The target is a bacterial ABM domain-containing protein.

Target sequence: MILATTKVEDVSHFLDVFSTKGADKRAEHGSKGSTVFRDPNEADRVWVLFDWDEAGWAAFVSDPDVPPILKEAGHVGKPQAAQPAGTYRA

Starting nanobody, with residues numbered sequentially along the chain: EVQLVESGGGLVQPGGSLRLSCAASGFTFSSYAMSWVRQAPGKGLEWIGTIIPDGTTAYNPSLKSLVTISRDNSKNTLYLQMNSLRAEDTATYYCAAADIYFGVGPIDWMDYWGQGTTVTVSS

Co-folded model of the target and the binder:
Amino acid sequence: MILATTKVEDVSHFLDVFSTKGADKRAEHGSKGSTVFRDPNEADRVWVLFDWDEAGWAAFVSDPDVPPILKEAGHVGKPQAAQPAGTYRA
Amino acid sequence: EVQLVESGGGLVQPGGSLRLSCAASGFTFSSYAMSWVRQAPGKGLEWIGTIIPDGTTAYNPSLKSLVTISRDNSKNTLYLQMNSLRAEDTATYYCAAADIYFGVGPIDWMDYWGQGTTVTVSS
């Protein structure tokens, strides 16, 4: 699992690109799905939980085809991924 | 100062093999994801593959049968083994490094790039 966050210029437009061109590129790097959340305090921030392993995520952020897609989606910079701290049964 | 220095490029005949190296300094190599990217003359950048600190790799599917990426964290060195080379593999080959968790900055590329090493596949 990969947890990432980013600011976007417009959440609705971000989701349009995220669910089309973004989804195609993520699938190429082995993502099995994603869930998007809105930040409770910052209206322009989203959080995404990816069903992705670390190698696939690293490959995605290293792919030269990705930055133009992020710019089209209205990202205000590159996404930040959270460092894993643990996984628990409950 | 961060440095990534590629070596091992040169002229090779079709069907031949080459091993490229990337020597890293100035950052904690063992904690970074490392990638190889190439640029053929007159073309855009093409991602070859990525290796994370534990040695797990991901490859461009169109190149997967031709390349193997490895790393030696004790020597701060990244490697690219290329086999069965074709004229279309002629390119400048770059190594690059990214911290995939705490990156801050523009949407642009990797945190660090090497200067590249040129591979020419020609009869």

All structures and binding effects described here are predictions, not measurements.

## Mutant 1: positions 101, 104 and 108

Three replacements fall in the binder's CDR3 loop: Y to K at position 101, V to L at 104 and D to L at 108. Y101 hydrogen-bonds to target E54, lies along A81 to P84 and pairs backbones with A81. V104 grazes target K78 and Q80, and D108 forms a salt bridge with target K71.

Predicted binding is severely impaired. The mutant cannot be placed reliably on the target, and no single replacement can be blamed.

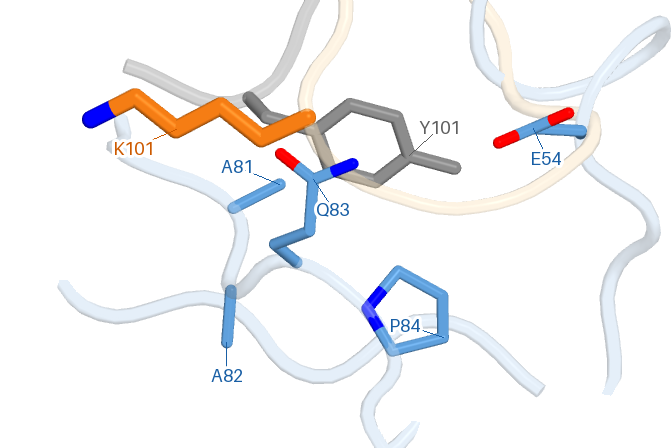
Y to K at position 101, overlaid on the parent pose, with the old side chain gray, the new one orange and target E54 and A81 to P84 blue. In every panel, a dashed line is a polar contact in that particular model; only those that persist from model to model count as bonds in the text.

## Mutant 2: position 100

The replacement is I to T at position 100, where isoleucine rests against W57 and A58 on a target helix and makes a backbone hydrogen bond to W57.

In silico, this should lower affinity sharply. No dependable pose emerges; threonine is probably too small and polar for this hydrophobic patch.

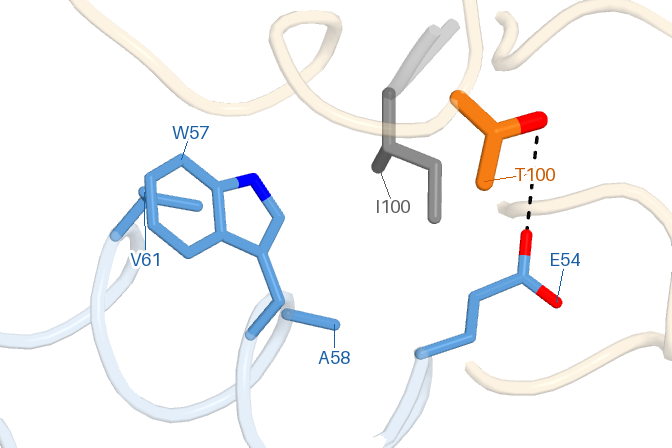
I to T at position 100, with target E54, W57, A58 and V61.

## Mutant 3: position 101

Y to L at position 101 removes the ring that meets target E54 and A81 to P84.

This mutant is expected to bind far worse, and its placement is uncertain. Hydrophobicity alone seems insufficient, since leucine lacks both the flat ring and the hydroxyl. The starting design remains the parent sequence.

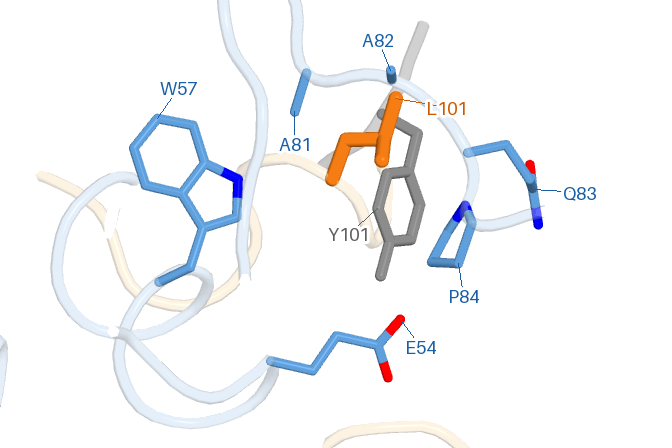
Y to L at position 101, overlaid on the parent pose, with target E54, W57 and A81 to P84.

## Mutant 4: position 102

F to R at position 102 changes a CDR3 residue that leans on target Q83.

Against the parent sequence, this is predicted to make a better binder, and R102 is carried forward. Arginine only brushes target K78 and P79. Target E54 now packs with binder I100 instead of Y101 and lies near the like-charged binder D54. These contacts do not readily explain the gain.

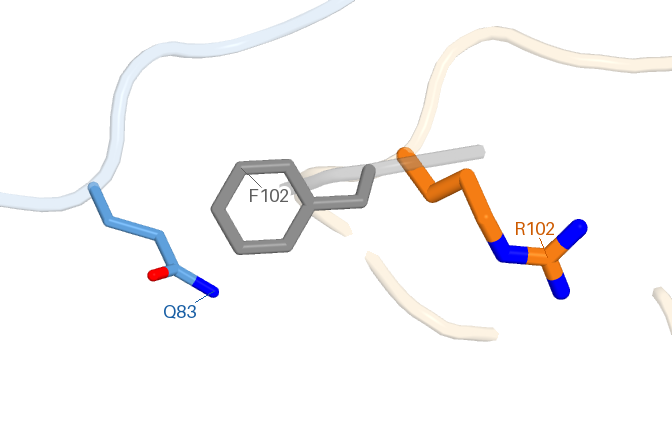
F to R at position 102, with target Q83.

## Mutant 5: position 110

M to Y at position 110 swaps a flexible CDR3 side chain that sits against target S62.

Should it be adopted, the target is expected to be held more weakly, so M110 stays. Tyrosine keeps the contact and adds a hydrogen bond to the S62 backbone, but a rigid ring may fit less comfortably than methionine. An extra hydrogen bond does not guarantee a gain.

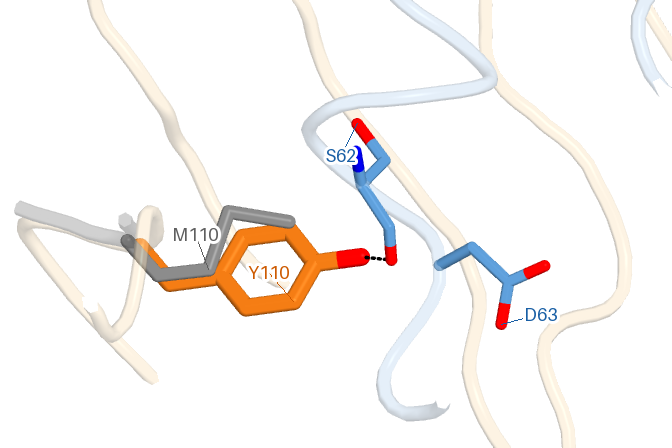
M to Y at position 110, with target S62 and D63.

## Mutant 6: positions 50 and 104

T to V at position 50, in CDR2, comes with V to H at 104. T50 touches target A58, while V104 skims target K78.

The modelled mutant engages the target more strongly and becomes the parent sequence. V50 covers target A58, A59 and S62, while H104 remains peripheral. The hydrogen bond to target S62 passes from binder S35 to W47, and binder V37 reaches target P64. Trading a hydroxyl for a methyl plausibly suits the alanine-rich helix, though neither replacement is tested alone.

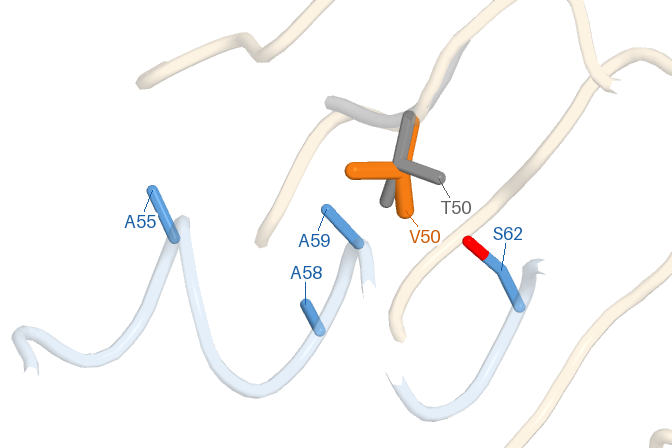
T to V at position 50, with target A55, A58, A59 and S62.

## Mutant 7: positions 35 and 52

S to L at position 35, in CDR1, accompanies I to W at 52, in CDR2. S35 just reaches target S62, and I52 lies against target E54 and A55.

Binding is predicted to be greatly impaired, and both are discarded. No convincing pose is found, perhaps because one or both larger side chains crowd the helix.

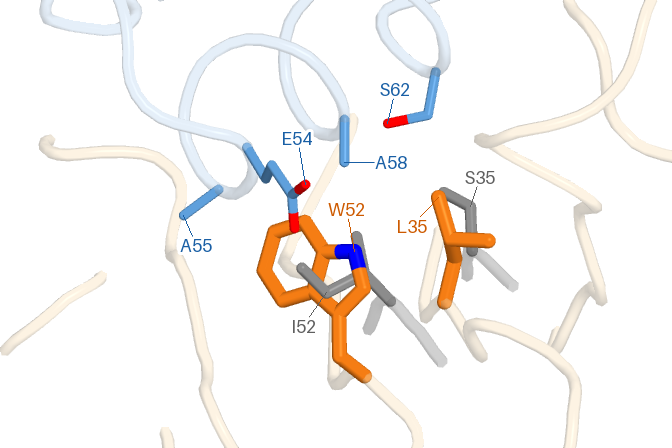
I to W at position 52 and S to L at 35, with target E54, A55, A58 and S62.

## Mutant 8: positions 103 and 107

The replacements are G to Y at position 103 and I to Y at 107. G103 lightly touches target K78 to Q80, while I107 nestles against target L70, K71, H75 and G77.

In silico, affinity should hardly change, and the parent sequence stands. Y103 settles against target K78, but Y107 gives up the isoleucine's contacts and merely grazes target P67. A gain may offset a loss, or neither may matter much.

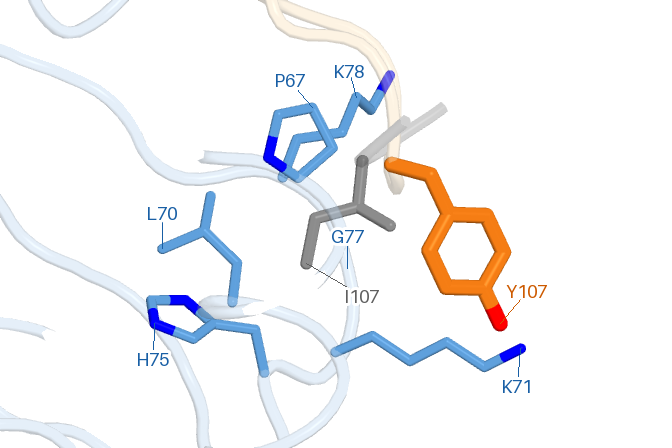
I to Y at position 107, with target P67, L70, K71, H75, G77 and K78.

## Mutant 9: position 50

V to L at position 50 lengthens the side chain facing target A58, A59 and S62.

The mutant is predicted to bind much worse, so V50 stays. Leucine keeps both alanines but loses S62, and binder framework residues V37 and W47 lose target P64 and D63, respectively. The site appears too snug for an extra carbon.

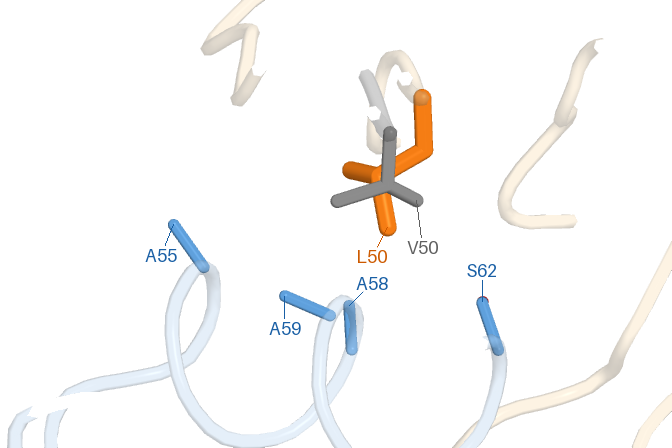
V to L at position 50, with target A55, A58, A59 and S62.

## Mutant 10: positions 52, 101 and 108

This mutant combines I to R at position 52, Y to S at 101 and D to Y at 108. On the target, I52 contacts E54 and A55, Y101 spans E54 and A81 to P84, and D108 pairs with K71.

The prediction is a far poorer binder than the parent sequence, with no reliable pose, and it is dropped. Losing the ring at 101 could suffice, as mutant 3 suggests, but the other replacements may contribute.

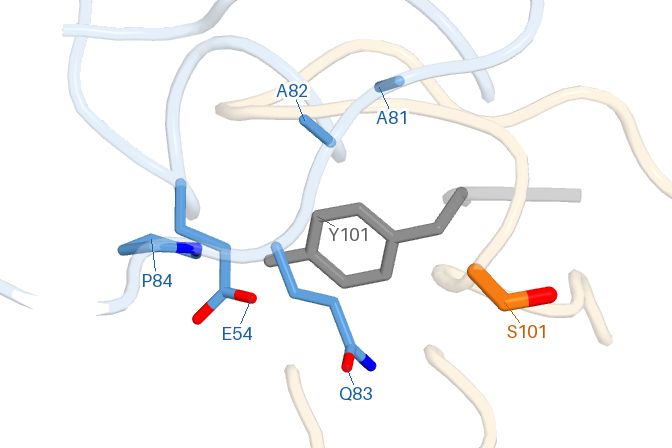
Y to S at position 101, overlaid on the parent pose, with target E54 and A81 to P84.

## Mutant 11: positions 50, 104 and 110

V to T at position 50 and H to V at 104 restore starting residues, alongside M to F at 110. On the target, V50 covers A58, A59 and S62, H104 brushes K78, and M110 meets V61 and S62.

With these replacements, the target is expected to be held more weakly, so none is kept. T50 hydrogen-bonds to target S62 but loses A59, and F110 loses target V61. This agrees with mutants 5 and 6 without separating the effects.

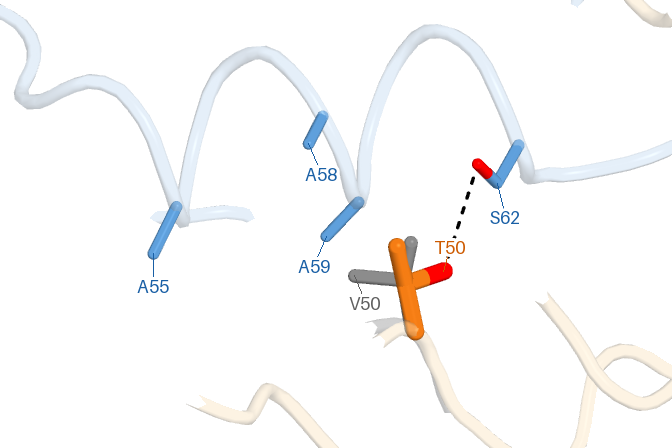
V to T at position 50, with target A55, A58, A59 and S62.

## Mutant 12: positions 50, 101 and 103

V to T at position 50 joins Y to F at 101 and G to Y at 103. V50 faces the target helix, Y101 hydrogen-bonds to target E54, and G103 skirts target K78 to Q80.

In the model, this mutant engages the target less strongly and is set aside. On the target, T50 retains only A58, F101 keeps A81 to P84 but loses E54, and Y103 packs against V61, K78 and P79. The added packing apparently cannot repay the losses.

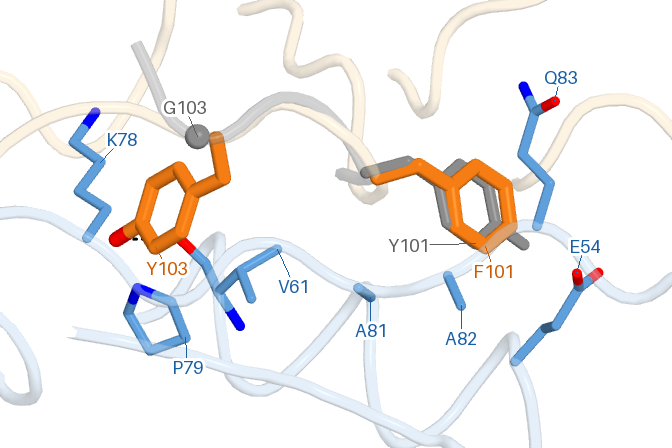
Y to F at position 101 and G to Y at 103, with target E54, V61, K78, P79 and A81 to Q83.

## Mutant 13: positions 33, 35 and 100

The replacements are A to L at position 33, S to G at 35 and I to D at 100. In CDR1, A33 and S35 graze target A58 and S62, respectively; I100 sits among target E54, W57, A58 and V61.

Computed binding is badly impaired, and the parent sequence stands. L33 presses on target A58 and binder R102 gains a salt bridge to target E54, but G35 and D100 make no lasting contact, and Y101 loses its backbone pairing with target A81. Aspartate probably suits a hydrophobic patch beside a glutamate poorly, though it is not tested alone.

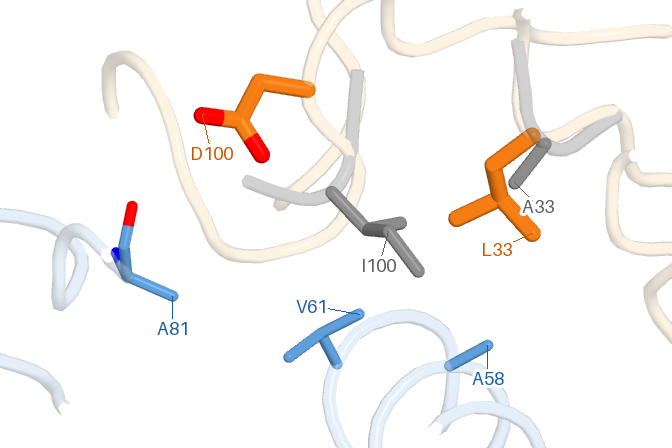
I to D at position 100 and A to L at 33, with the parent overlaid on the new pose beside target A58, V61 and A81.

## Mutant 14: positions 35 and 101

S to R at position 35 is paired with Y to M at 101. S35 lies near target S62, while Y101 bridges target E54 and A81 to P84.

In silico, affinity should fall steeply, and neither is retained. R35 hydrogen-bonds to the backbone of target V61, M101 scarcely reaches target E54, and the binder shifts. Added bulk, the missing ring or both could be responsible.

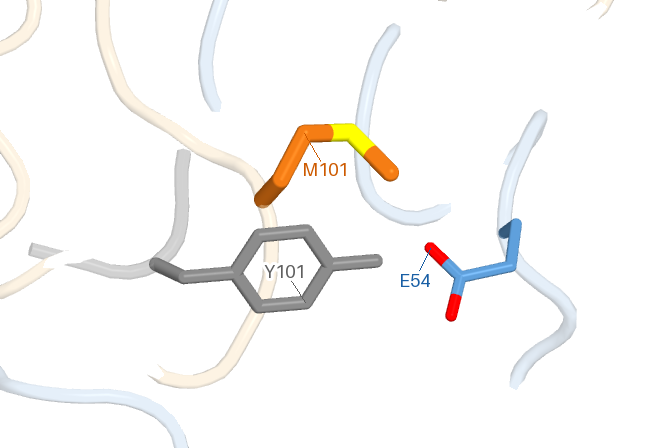
Y to M at position 101, with the parent overlaid on the new pose beside target E54.

## Mutant 15: position 102

R to H at position 102 alters a residue in glancing contact with target K78 to Q80.

The mutant is predicted to bind about equally, so R102 remains. Histidine makes no persistent contact, which suggests that mutant 4 owes more to removing phenylalanine than to anything specific to arginine.

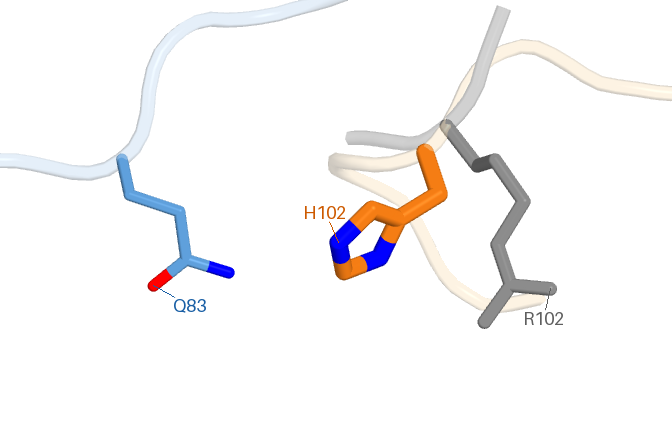
R to H at position 102, with target Q83.

## Mutant 16: positions 58 and 101

A to I at position 58, in CDR2, accompanies Y to F at 101. The binder's own A58 skims target A55 and A59, and Y101 hydrogen-bonds to target E54.

Against the parent sequence, this is predicted to make a poorer binder, and it is not kept. I58 packs against both alanines, while F101 preserves most ring contacts but loses the bond to E54. Both phenylalanine mutants thus point to a useful hydroxyl, although neither isolates it.

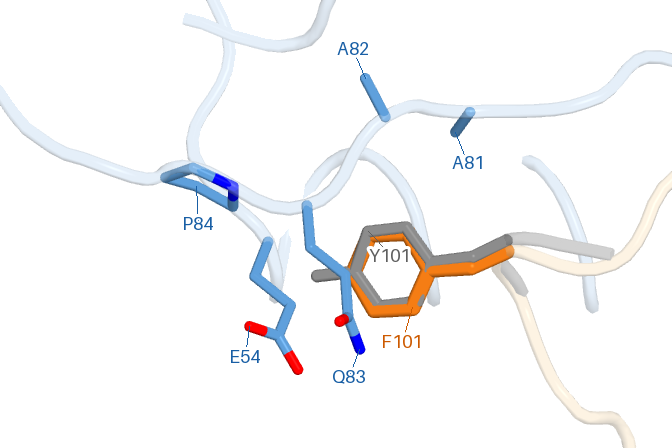
Y to F at position 101, with target E54 and A81 to P84.

## Mutant 17: positions 106, 107 and 109

CDR3 receives P to G at position 106, I to Q at 107 and W to M at 109. P106 brushes target K78, I107 rests on target L70, K71, H75 and G77, and W109 has no stable partner on the target.

With these replacements, the target is expected to be held more tightly, and all three are adopted. Q107 retains little contact, but M109 packs against target V61, L70 and P79. Binder R102, H104, G106 and M109 all gain backbone hydrogen bonds to target K78. Glycine's flexibility and methionine's slimmer shape may let the loop close around that lysine, though the credit belongs to the set.

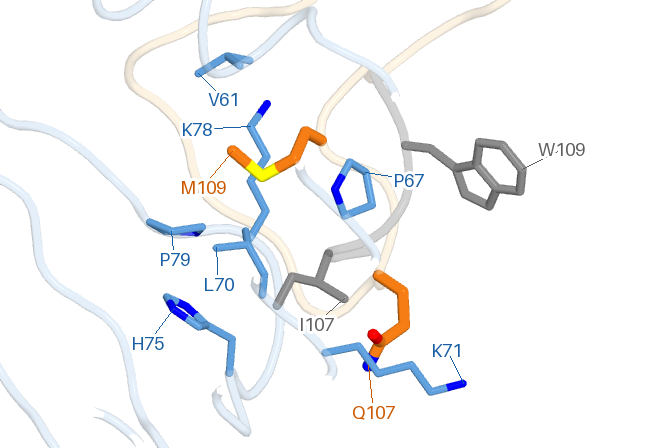
W to M at position 109 and I to Q at 107, with the parent overlaid on the new pose beside target V61, P67, L70, K71, K78 and P79.

## What the predictions favor

Mutant 17 is the best design, predicted to bind far better than the start. It carries the new residues V50, R102, H104, G106, Q107 and M109.

Final sequence: EVQLVESGGGLVQPGGSLRLSCAASGFTFSSYAMSWVRQAPGKGLEWIGVIIPDGTTAYNPSLKSLVTISRDNSKNTLYLQMNSLRAEDTATYYCAAADIYRGHGGQDMMDYWGQGTTVTVSS

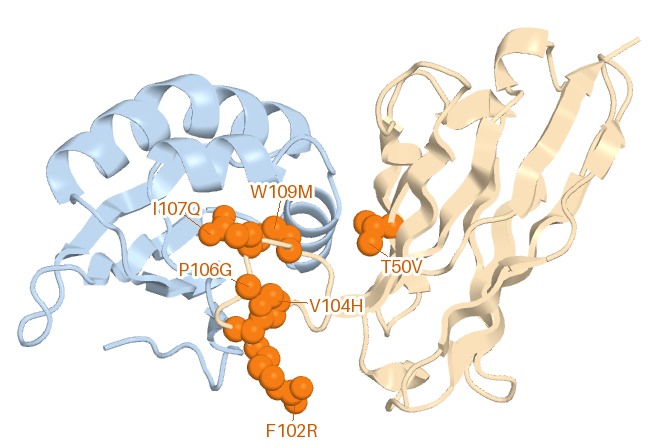
The final complex, with the target pale blue, the binder pale orange and side chains that differ from the start as orange spheres.

Along the target surface from E54 to P64, the predictions favor closely fitted hydrophobic side chains: framework V37, L45 and W47, valine at 50, isoleucine at 52 and 100, and flexible methionine at 110. At binder position 101 they favor tyrosine, whose ring lies along target A81 to Q83 while its hydroxyl reaches E54.

Around target K78, they favor a CDR3 loop that offers backbone hydrogen bonds and a salt bridge from D111, as seen with G106, Q107 and M109 together. Position 102 accepts either arginine or histidine.

The predictions argue against a small polar residue at 100, a nonaromatic residue at 101, leucine at 50 and an aromatic ring at 110. Extra bulk at 35 or 52 also looks risky, although that evidence comes only from combined replacements.